# Fitting a minibinder to a Bacteroidota alanine acetyltransferase

The surface covered by this binder, on an alanine acetyltransferase from Bacteroidota, comprised a helix bearing both hydrophobic and acidic side chains, a neighboring patch of β-strands, and loops carrying arginines. The binder was a 72-residue helical minibinder with a short C-terminal tail. All structures and binding outcomes described here were computed, not measured.

Target sequence: MLTFTFDPFPIITTERLVLRDVRHSDRDDLFLIRSDEETMKYIPRPIAKTPEDITPVIQMVQDFVTANERINWAITEKGSDKLIGMIGYVRVLPDSHRAEIGYVLNKAYHRTGIMMEALKAVMDYGFEGMKLHSVEAVINPENTASCRLVEKYGFTKDAYFRDYINHNDRFVDAVVYSFLKNKG

Starting binder: MSAREELEAMLRRHEATPSDDEQDYRFFASVFRRLDENGLSVDDLLALVDNMSPSIRDAARKYLNKHYRPFI

The predicted pose of the binder on its target:
């Protein structure tokens, strides 16, 4: 069974980005993402109605990190403290050396290469820092942008499950993509 | 009394009662069943426990970590 420690928080710096801990000061920036119907279309969580809806979400994200159970990064650009997205291991299976990756990006930053840059950095951390054997992404097949992102990184489409997820009393399919250490 | 108000009362009663890990697990299993039956979301639960003791928040987190796949 793998063990992790996220203290001190593993801040990652890339060419354009700083991936840092999610903070309560990110509330309004995260609200812009979580209140946007287009962005949340394939995420089975309620649309946020007020910034106050975000506070308990941030607290639970922080609690998971403090417990060394899950980890999420705020995506920021160098020189800015604005949260423009989130990326992280949204489910971790230490016994299997496996994690599920999840991400969201403010739509103003789509098609800029930012999410691919963040994905590469977080995958490197997962394999080298967390000693993961594999990473998976569970994606609604209608979310073609997300499917293309992980395919471009090199994930393999390993499974397709019919009616896998209950999204607001509608059952939707899921495609499971995987990336194995040293095999792709 | 609304389903959310009933859930809050249920959580407050559990918060006020000493409990071990097995009792917390059984309690949160029943909480999650009630969420589904009453059209409440995990976000409703998060909002309620955020205003409660560290011990009940910790118990909620442990249950969520084991049984809930949040999408970002």
């Amino acid at each position: 069974m793998l063990t992790f420690t996220f203290d001190p928080f593993p801040i990652i710096t890339t060419e354009r980005l700083v991936l840092r801990d999610v903070r309560h000061s990110d509330r309004d920036d995260l609200f812009l993402i979580r209140s946007d119907e287009e962005t949340m279309k394939y995420i089975p969580r309620p649309i946020a109605k007020t910034p106050e809806d975000i506070t308990p979400v941030i607290q639970m994200v922080q609690d998971f990190v403090t417990a060394n159970e899950r980890i999420n990064w705020a995506i920021t650009e160098k020189g800015s403290d604005k949260l423009i997205g989130m990326i992280g291991y949204v489910r971790v299976l230490p016994d299997s050396h496996r994690a599920e990756i999840g991400y969201v990006l403010n739509k103003a930053y789509h098609r800029t290469g930012i999410m691919m840059e963040a994905l590469k950095a977080v995958m490197d951390y997962g394999f080298e820092g967390m000693k993961l054997h594999s990473v998976e992404a569970v994606i609604n097949p209608e979310n073609t942008a997300s499917c293309r992102l992980v395919e471009k990184y090199g994930f393999t489409k390993d499974a397709y499950f019919r009616d896998y997820i209950n999204h607001n009393d509608r059952f939707v399919d899921a495609v499971v993509y995987s990336f194995l250490k040293n095999k792709g | 009394m609304s389903a959310r108000e009933e859930l809050e009362a249920m959580l407050r009663r559990h918060e006020a009662t000493p409990s071990d890990d097995e009792q917390d697990y059984r309690f949160f299993a029943s909480v999650f069943r009630r969420l589904d039956e009453n059209g409440l979301s995990v976000d409703d639960l998060l909002a309620l426990v955020d205003n409660m003791s560290p011990s009940i928040r910790d118990a909620a987190r442990k249950y969520l970590n084991k049984h809930y796949r949040p999408f970002i």

In the starting model, binder helices 3 and 4 lay against the target helix around M60, and the tail reached the strands around target V90. Each candidate was made from the current lead, initially the starting binder, and compared with it. Replacements always refer to the binder.

## 1. N65E/K66Y/R69K

On helix 4, N65 touched target F64 and E69 and hydrogen-bonded to R70, while binder K66 grazed target R91. Tail residue R69 formed a salt bridge with target E100. The candidate was predicted to associate far less readily than the current lead, and no reliable pose emerged. Placing glutamate beside target E69 may have caused repulsion, though that replacement was not tested alone.

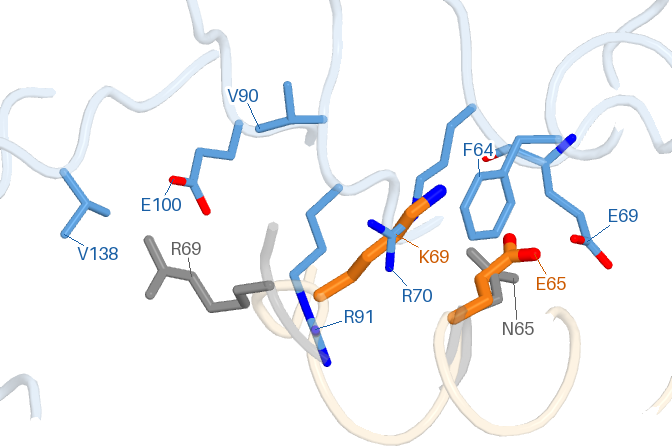
R69K and N65E laid onto the earlier pose, with old side chains gray, new ones orange, and target residues including E69, R70 and E100 blue. Each close-up shows one of several predicted models, with close polar atoms joined by dashes; the text follows the consensus of the predictions, so the two can differ.

## 2. Y25R/P54K/Y68W

Y25 in helix 2 and P54 in helix 4 had no lasting target contact; Y68, in the tail, made a backbone hydrogen bond to target R70. The modeled complex suggested tighter binding, and this candidate became the current lead. W68 kept that bond and lay against target R45, although binder D43 lost its salt bridge to target R34. Tryptophan's broad ring suits arginine, which may explain the gain, but the other replacements could have contributed.

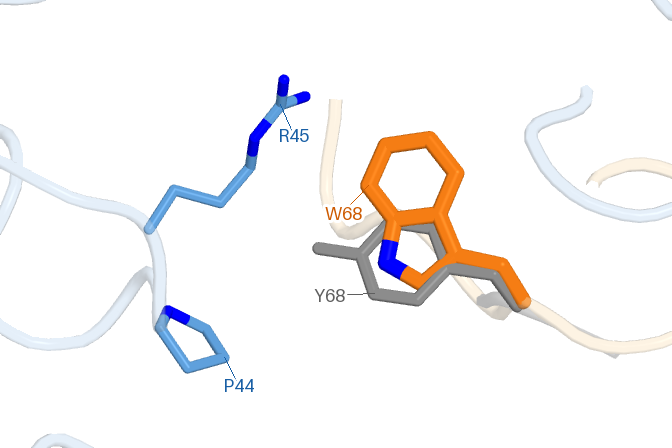
Y68W beside target P44 and R45.

## 3. W68Y/I72L

W68 rested on target R45, and the terminal I72 occupied a pocket on the target strands lined by M86, I87, V90, G102, Y103 and V104. The candidate roughly matched the current lead in predicted binding and was not retained. Y68 lost the R45 contact, while L72 moved to target M60 and F64, where new hydrophobic packing may have offset the losses.

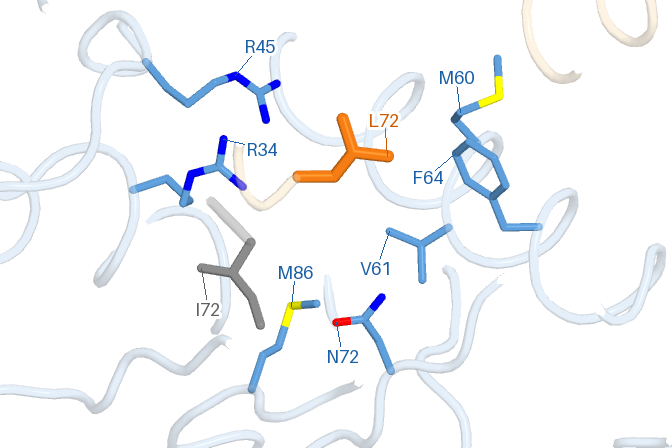
I72L with target M60, F64 and M86.

## 4. D43F/R61N

D43, on helix 3, paired with target R45. R61, on helix 4, lay across target M60, D63, F64 and A67 and formed a salt bridge with E69. Computed affinity fell far below that of the current lead. The binder could not be placed with confidence, plausibly because both charge pairs had been removed.

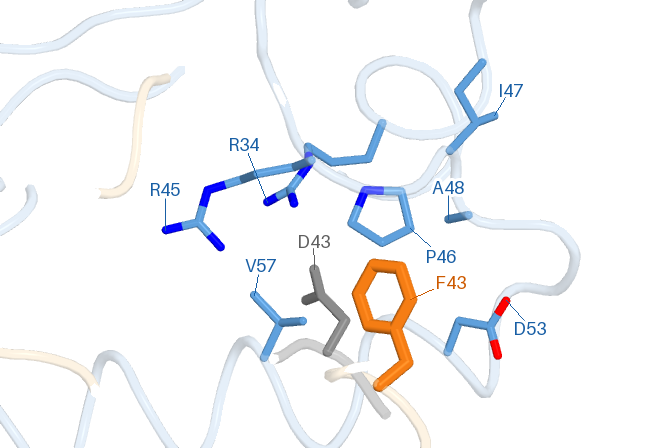
D43F near target R34, R45 and P46.

## 5. R61K/F71Q

R61 bridged to target E69, and tail residue F71 touched target P44 and I165. This candidate was expected to associate much less readily than the current lead and had no dependable pose. Lysine preserved the charge, so the loss may have reflected arginine's reach and shape, the missing aromatic ring, or both.

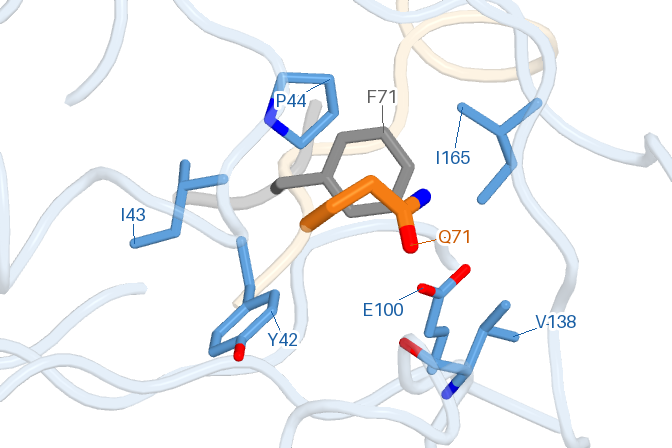
F71Q near target I43, P44 and I165.

## 6. L46F/I72V

L46, on helix 3, sat against target M60, while I72 filled the strand pocket. Modeling suggested much looser binding than for the current lead, with no trustworthy arrangement of the complex. Phenylalanine might have crowded the target helix, and valine might have underfilled the pocket.

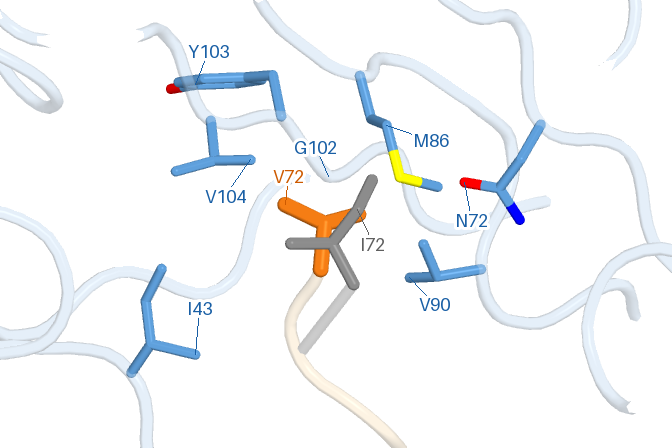
I72V with target M86, V90 and Y103.

## 7. L64Y/I72A

L64, on helix 4, touched target M60 and made a backbone hydrogen bond to R70; I72 supplied the tail's pocket contacts. The candidate fell far short of the current lead in predicted binding, and its pose was uncertain. Alanine probably offered the pocket too little surface, and tyrosine may have been too bulky beside target M60.

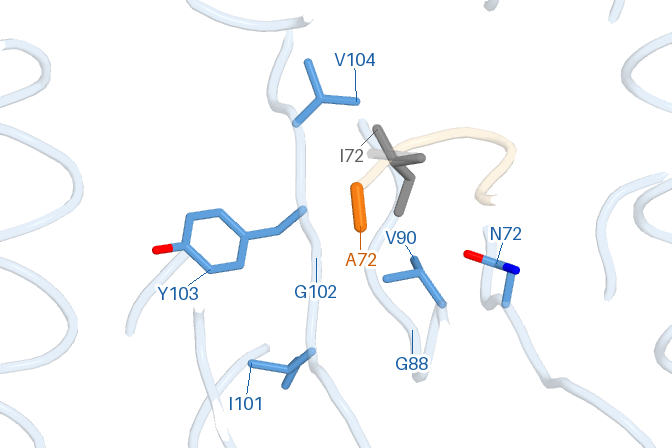
I72A laid onto the earlier pose, near target V90, G102 and V104.

## 8. R61N/F71R/I72E

R61 paired with target E69, F71 touched target P44 and I165, and I72 sat in the strand pocket. Predicted affinity dropped sharply relative to the current lead. No convincing pose was found. Losing a salt bridge while putting charges at two hydrophobic contacts was a likely cause.

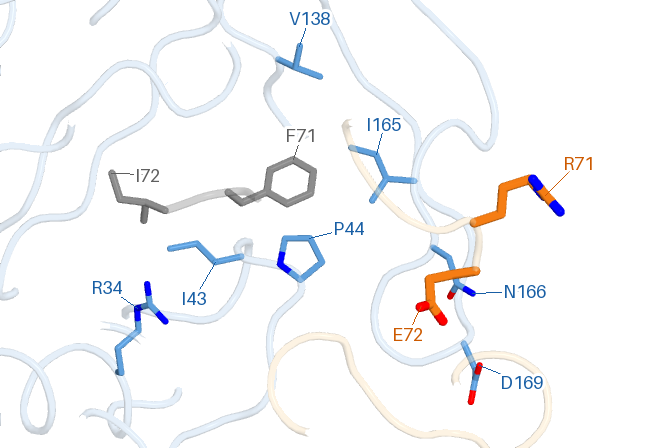
I72E and F71R laid onto the earlier pose, near target R34, P44 and I165.

## 9. S41F/I72F

S41, in the loop before helix 3, touched target P46, and I72 lay among the strands. The candidate was predicted to associate about as readily as the current lead, which was kept. F41 added a contact with target N168 and binder D43 regained its bridge to target R34, but F72 only brushed target I43, Y103 and V104. Gains near the loop may have balanced a poorer pocket fit.

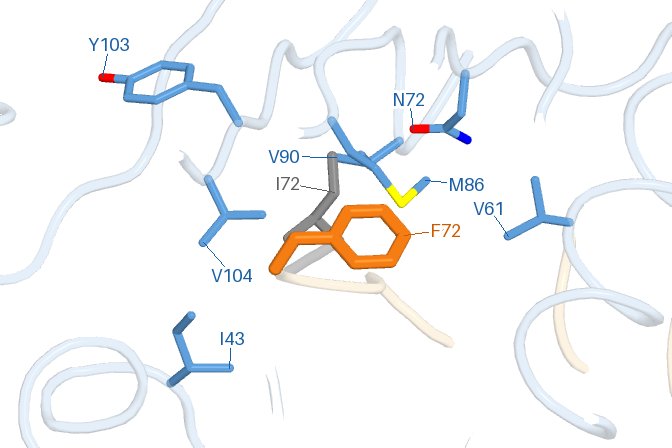
I72F with target I43, Y103 and V104.

## 10. A47P/F71P

A47, on helix 3, just reached target P56, while F71 lay on target P44 and I165. The model suggested essentially unchanged binding, so the current lead stayed. P47 packed against target P56, and P71 against target I43, P44 and R45, while binder S41 left target P46. An aromatic ring at binder position 71 appeared dispensable in this setting.

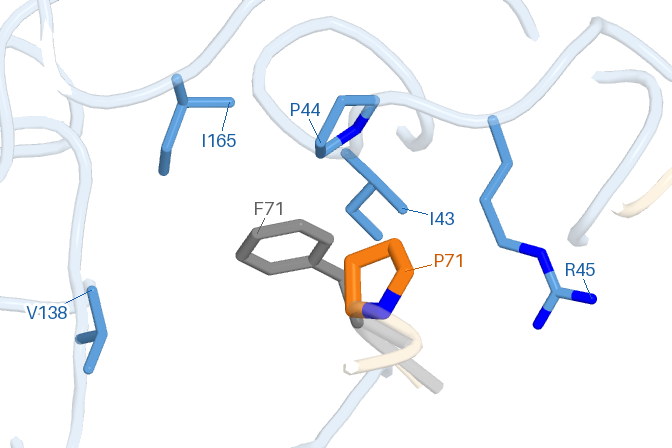
F71P beside target I43, P44 and R45.

## 11. D20T/I72L

Loop residue D20 had no persistent target contact; I72 occupied the pocket and made a backbone hydrogen bond to target R45. This candidate outperformed the current lead in predicted binding and replaced it. L72 touched target M86, V90, G102 and Y103, and T20 made no steady contact. These contacts did not explain the gain, and I72L had brought none when paired with W68Y.

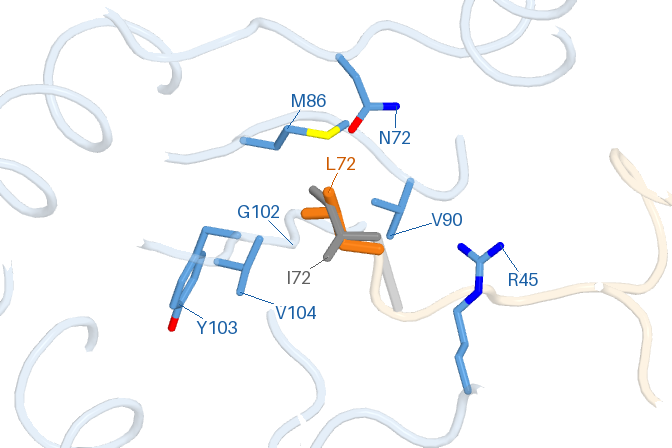
I72L with target M86, V90, G102 and Y103.

## 12. D50Y/P70G

D50, on helix 3, touched target P56 and Q59, and tail residue P70 rested on target V90. Computed affinity increased, making this the current lead. Y50 covered target T55 as well as P56 and Q59, and binder L46 gained target V57.

G70 made only glancing contacts, but the tail rearranged. F71 took over the strand pocket, with a backbone hydrogen bond to target R45, and L72 moved onto target V57, M60, V61 and F64. Glycine's flexibility may have let the tail cover both hydrophobic patches, though its effect could not be separated from tyrosine's broader packing.

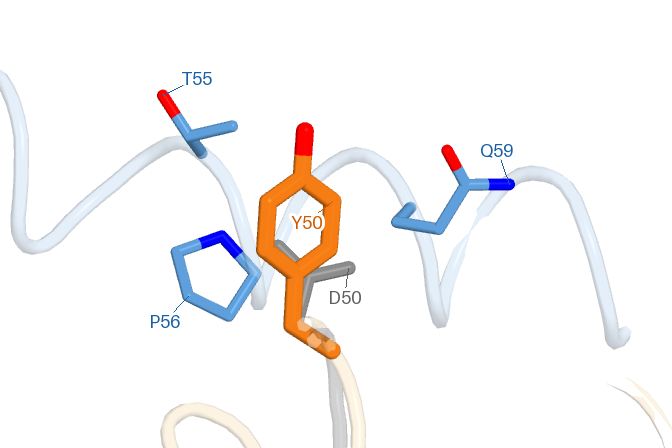
D50Y beside target T55, P56 and Q59.

## 13. R57W/R61Y/G70A

R57, on helix 4, skimmed target M60 and D63, R61 bridged to target E69, and G70 lightly touched target R70 and V90. The candidate was predicted to associate far less readily than the current lead. W57, Y61 and A70 formed hydrogen bonds with target D63, E69 and V90, respectively. However, the salt bridge disappeared, L46 left target V57 and M60, and F71 left target V90. Those losses apparently outweighed the new contacts.

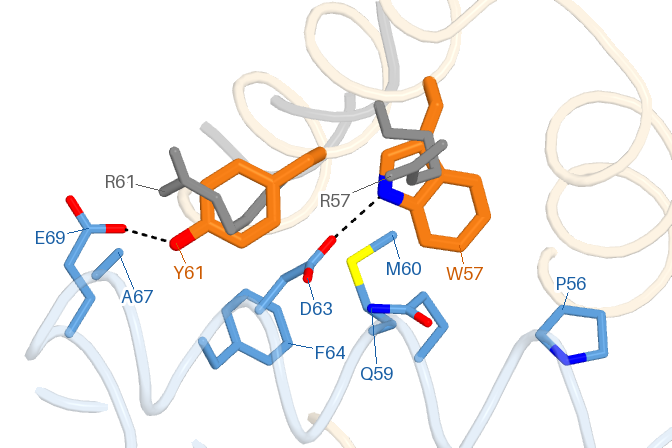
R61Y and R57W with target M60, D63 and E69.

## 14. S41H/L64F/F71M

S41 touched target P46, L64 touched target M60, and F71 filled the strand pocket. The modeled complex pointed to looser binding than for the current lead. H41 and F64 on the binder kept their predecessors' contacts, but M71 found no steady partner, and L72 shifted from the target helix toward G102. The tail's reduced coverage was a plausible cause.

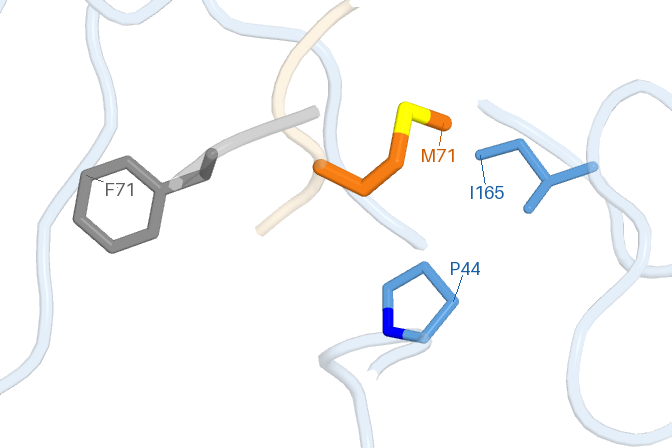
F71M near target P44 and I165, with the old binder laid onto the new pose.

## 15. H67V/F71V

H67, on helix 4, had no stable target contact, whereas F71 sat in the pocket. Predicted binding was about level with the current lead, which was retained. V67 made no steady contact either. V71 kept the backbone bond to target R45 but moved to P44, and L72 lost target M60 and F64. The contacts did not reveal why this cost so little.

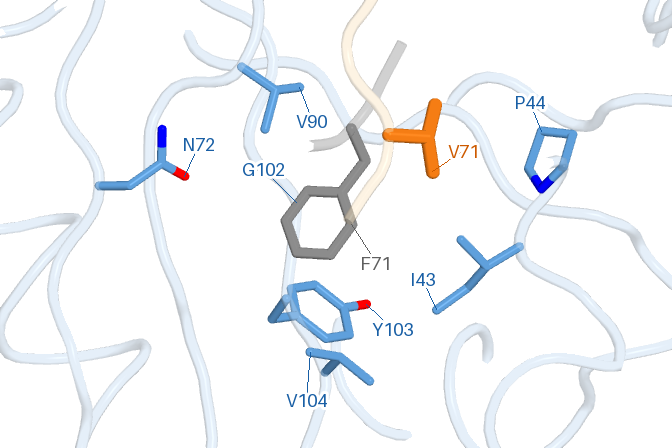
F71V with target P44, V90 and Y103.

## 16. A9E/W68Y/L72I

A9, on helix 1, had no regular target partner, W68 lay against target R45, and L72 against the target helix. Expected affinity was about the same, leaving the current lead in place. Y68 lost the R45 packing, and I72 turned to target V90, G102, Y103 and V104. The terminal residue seemed able to use either hydrophobic patch.

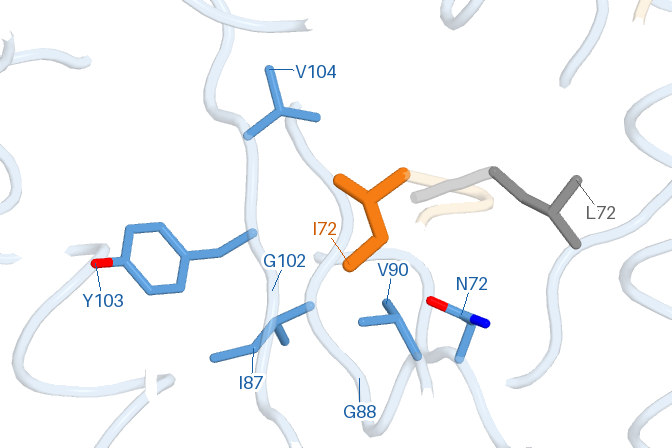
L72I with target V90, G102, Y103 and V104.

## 17. R61T/W68T

R61 spanned the target helix and paired with E69, while W68 engaged target R45 and R70. The candidate was predicted to associate much less readily than the current lead. T61 retained only target F64, T68 scarcely reached target R70, and binder D58 came close to the like-charged target D63. Threonine was probably too short to stand in for these large side chains.

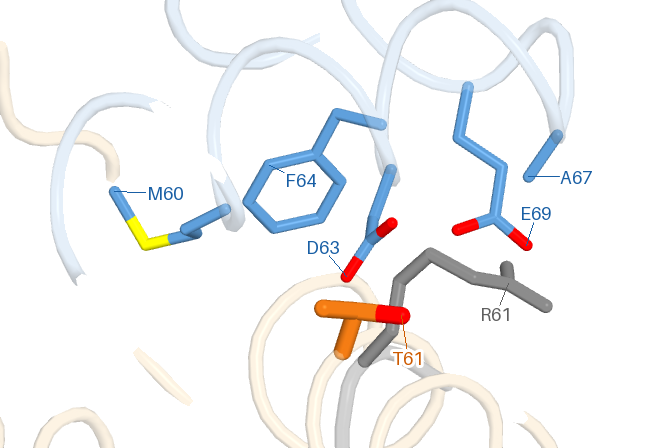
R61T with target D63, F64 and E69.

## 18. A47D/F71A/L72I

A47 grazed target P56, F71 occupied the strand pocket, and L72 lay on the target helix. Modeling indicated little change in binding, and the current lead stood. D47 packed against target P56, A71 moved to target P44, and I72 entered the pocket. Isoleucine may have compensated by filling the space the ring had left.

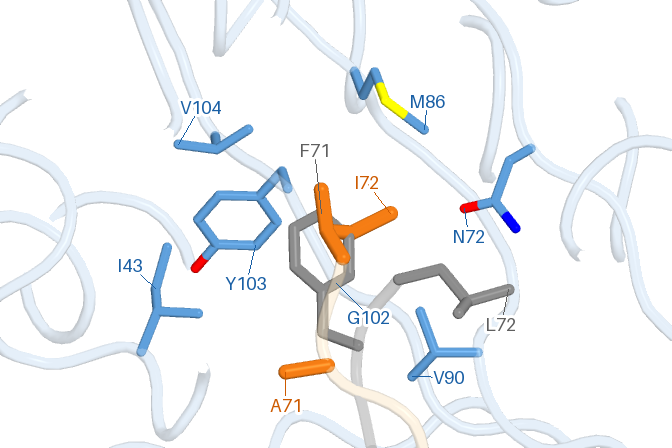
L72I and F71A with target M86, V90 and Y103.

## The final design and what the target favored

The best design was candidate 12, predicted to bind far better than the starting binder. It carried Y25R/P54K/Y68W, D20T/I72L and D50Y/P70G.

Final binder: MSAREELEAMLRRHEATPSTDEQDRRFFASVFRRLDENGLSVDDLLALVYNMSKSIRDAARKYLNKHWRGFL

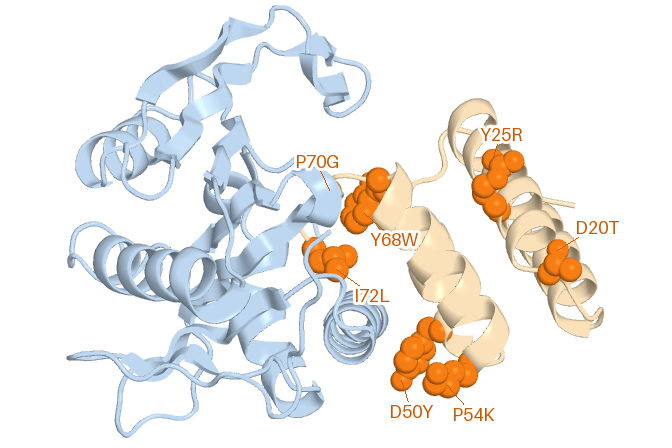
The whole final complex, with the target pale blue, the binder pale orange, and side chains that differ from the start as orange spheres.

Along the target helix, the predictions favored leucines at binder positions 46 and 64 against target M60, and tyrosine at 50 over target T55, P56 and Q59. Arginine at 61 combined long-chain packing with a salt bridge to target E69. Every candidate that replaced it fared far worse, although each also carried other replacements.

Around this core, the best model paired binder D43 with target R45, binder N65 with target R70, and binder R69 with target E100. Tryptophan at 68 added packing against target R45, but candidates with tyrosine there did about as well.

In the tail, the predictions favored a sizable hydrophobic side chain in the strand pocket, supplied from position 71 or 72. With glycine at 70, F71 filled the pocket while L72 covered the target helix. Position 71 also tolerated proline, valine and alanine, and position 72 accepted isoleucine, leucine or phenylalanine.

The predictions argued against removing the salt bridges, putting an acid at 65, enlarging 46 or 64 to aromatics, or making 72 small or charged. These cautions all came from combined replacements, so the cost of each one alone remained uncertain.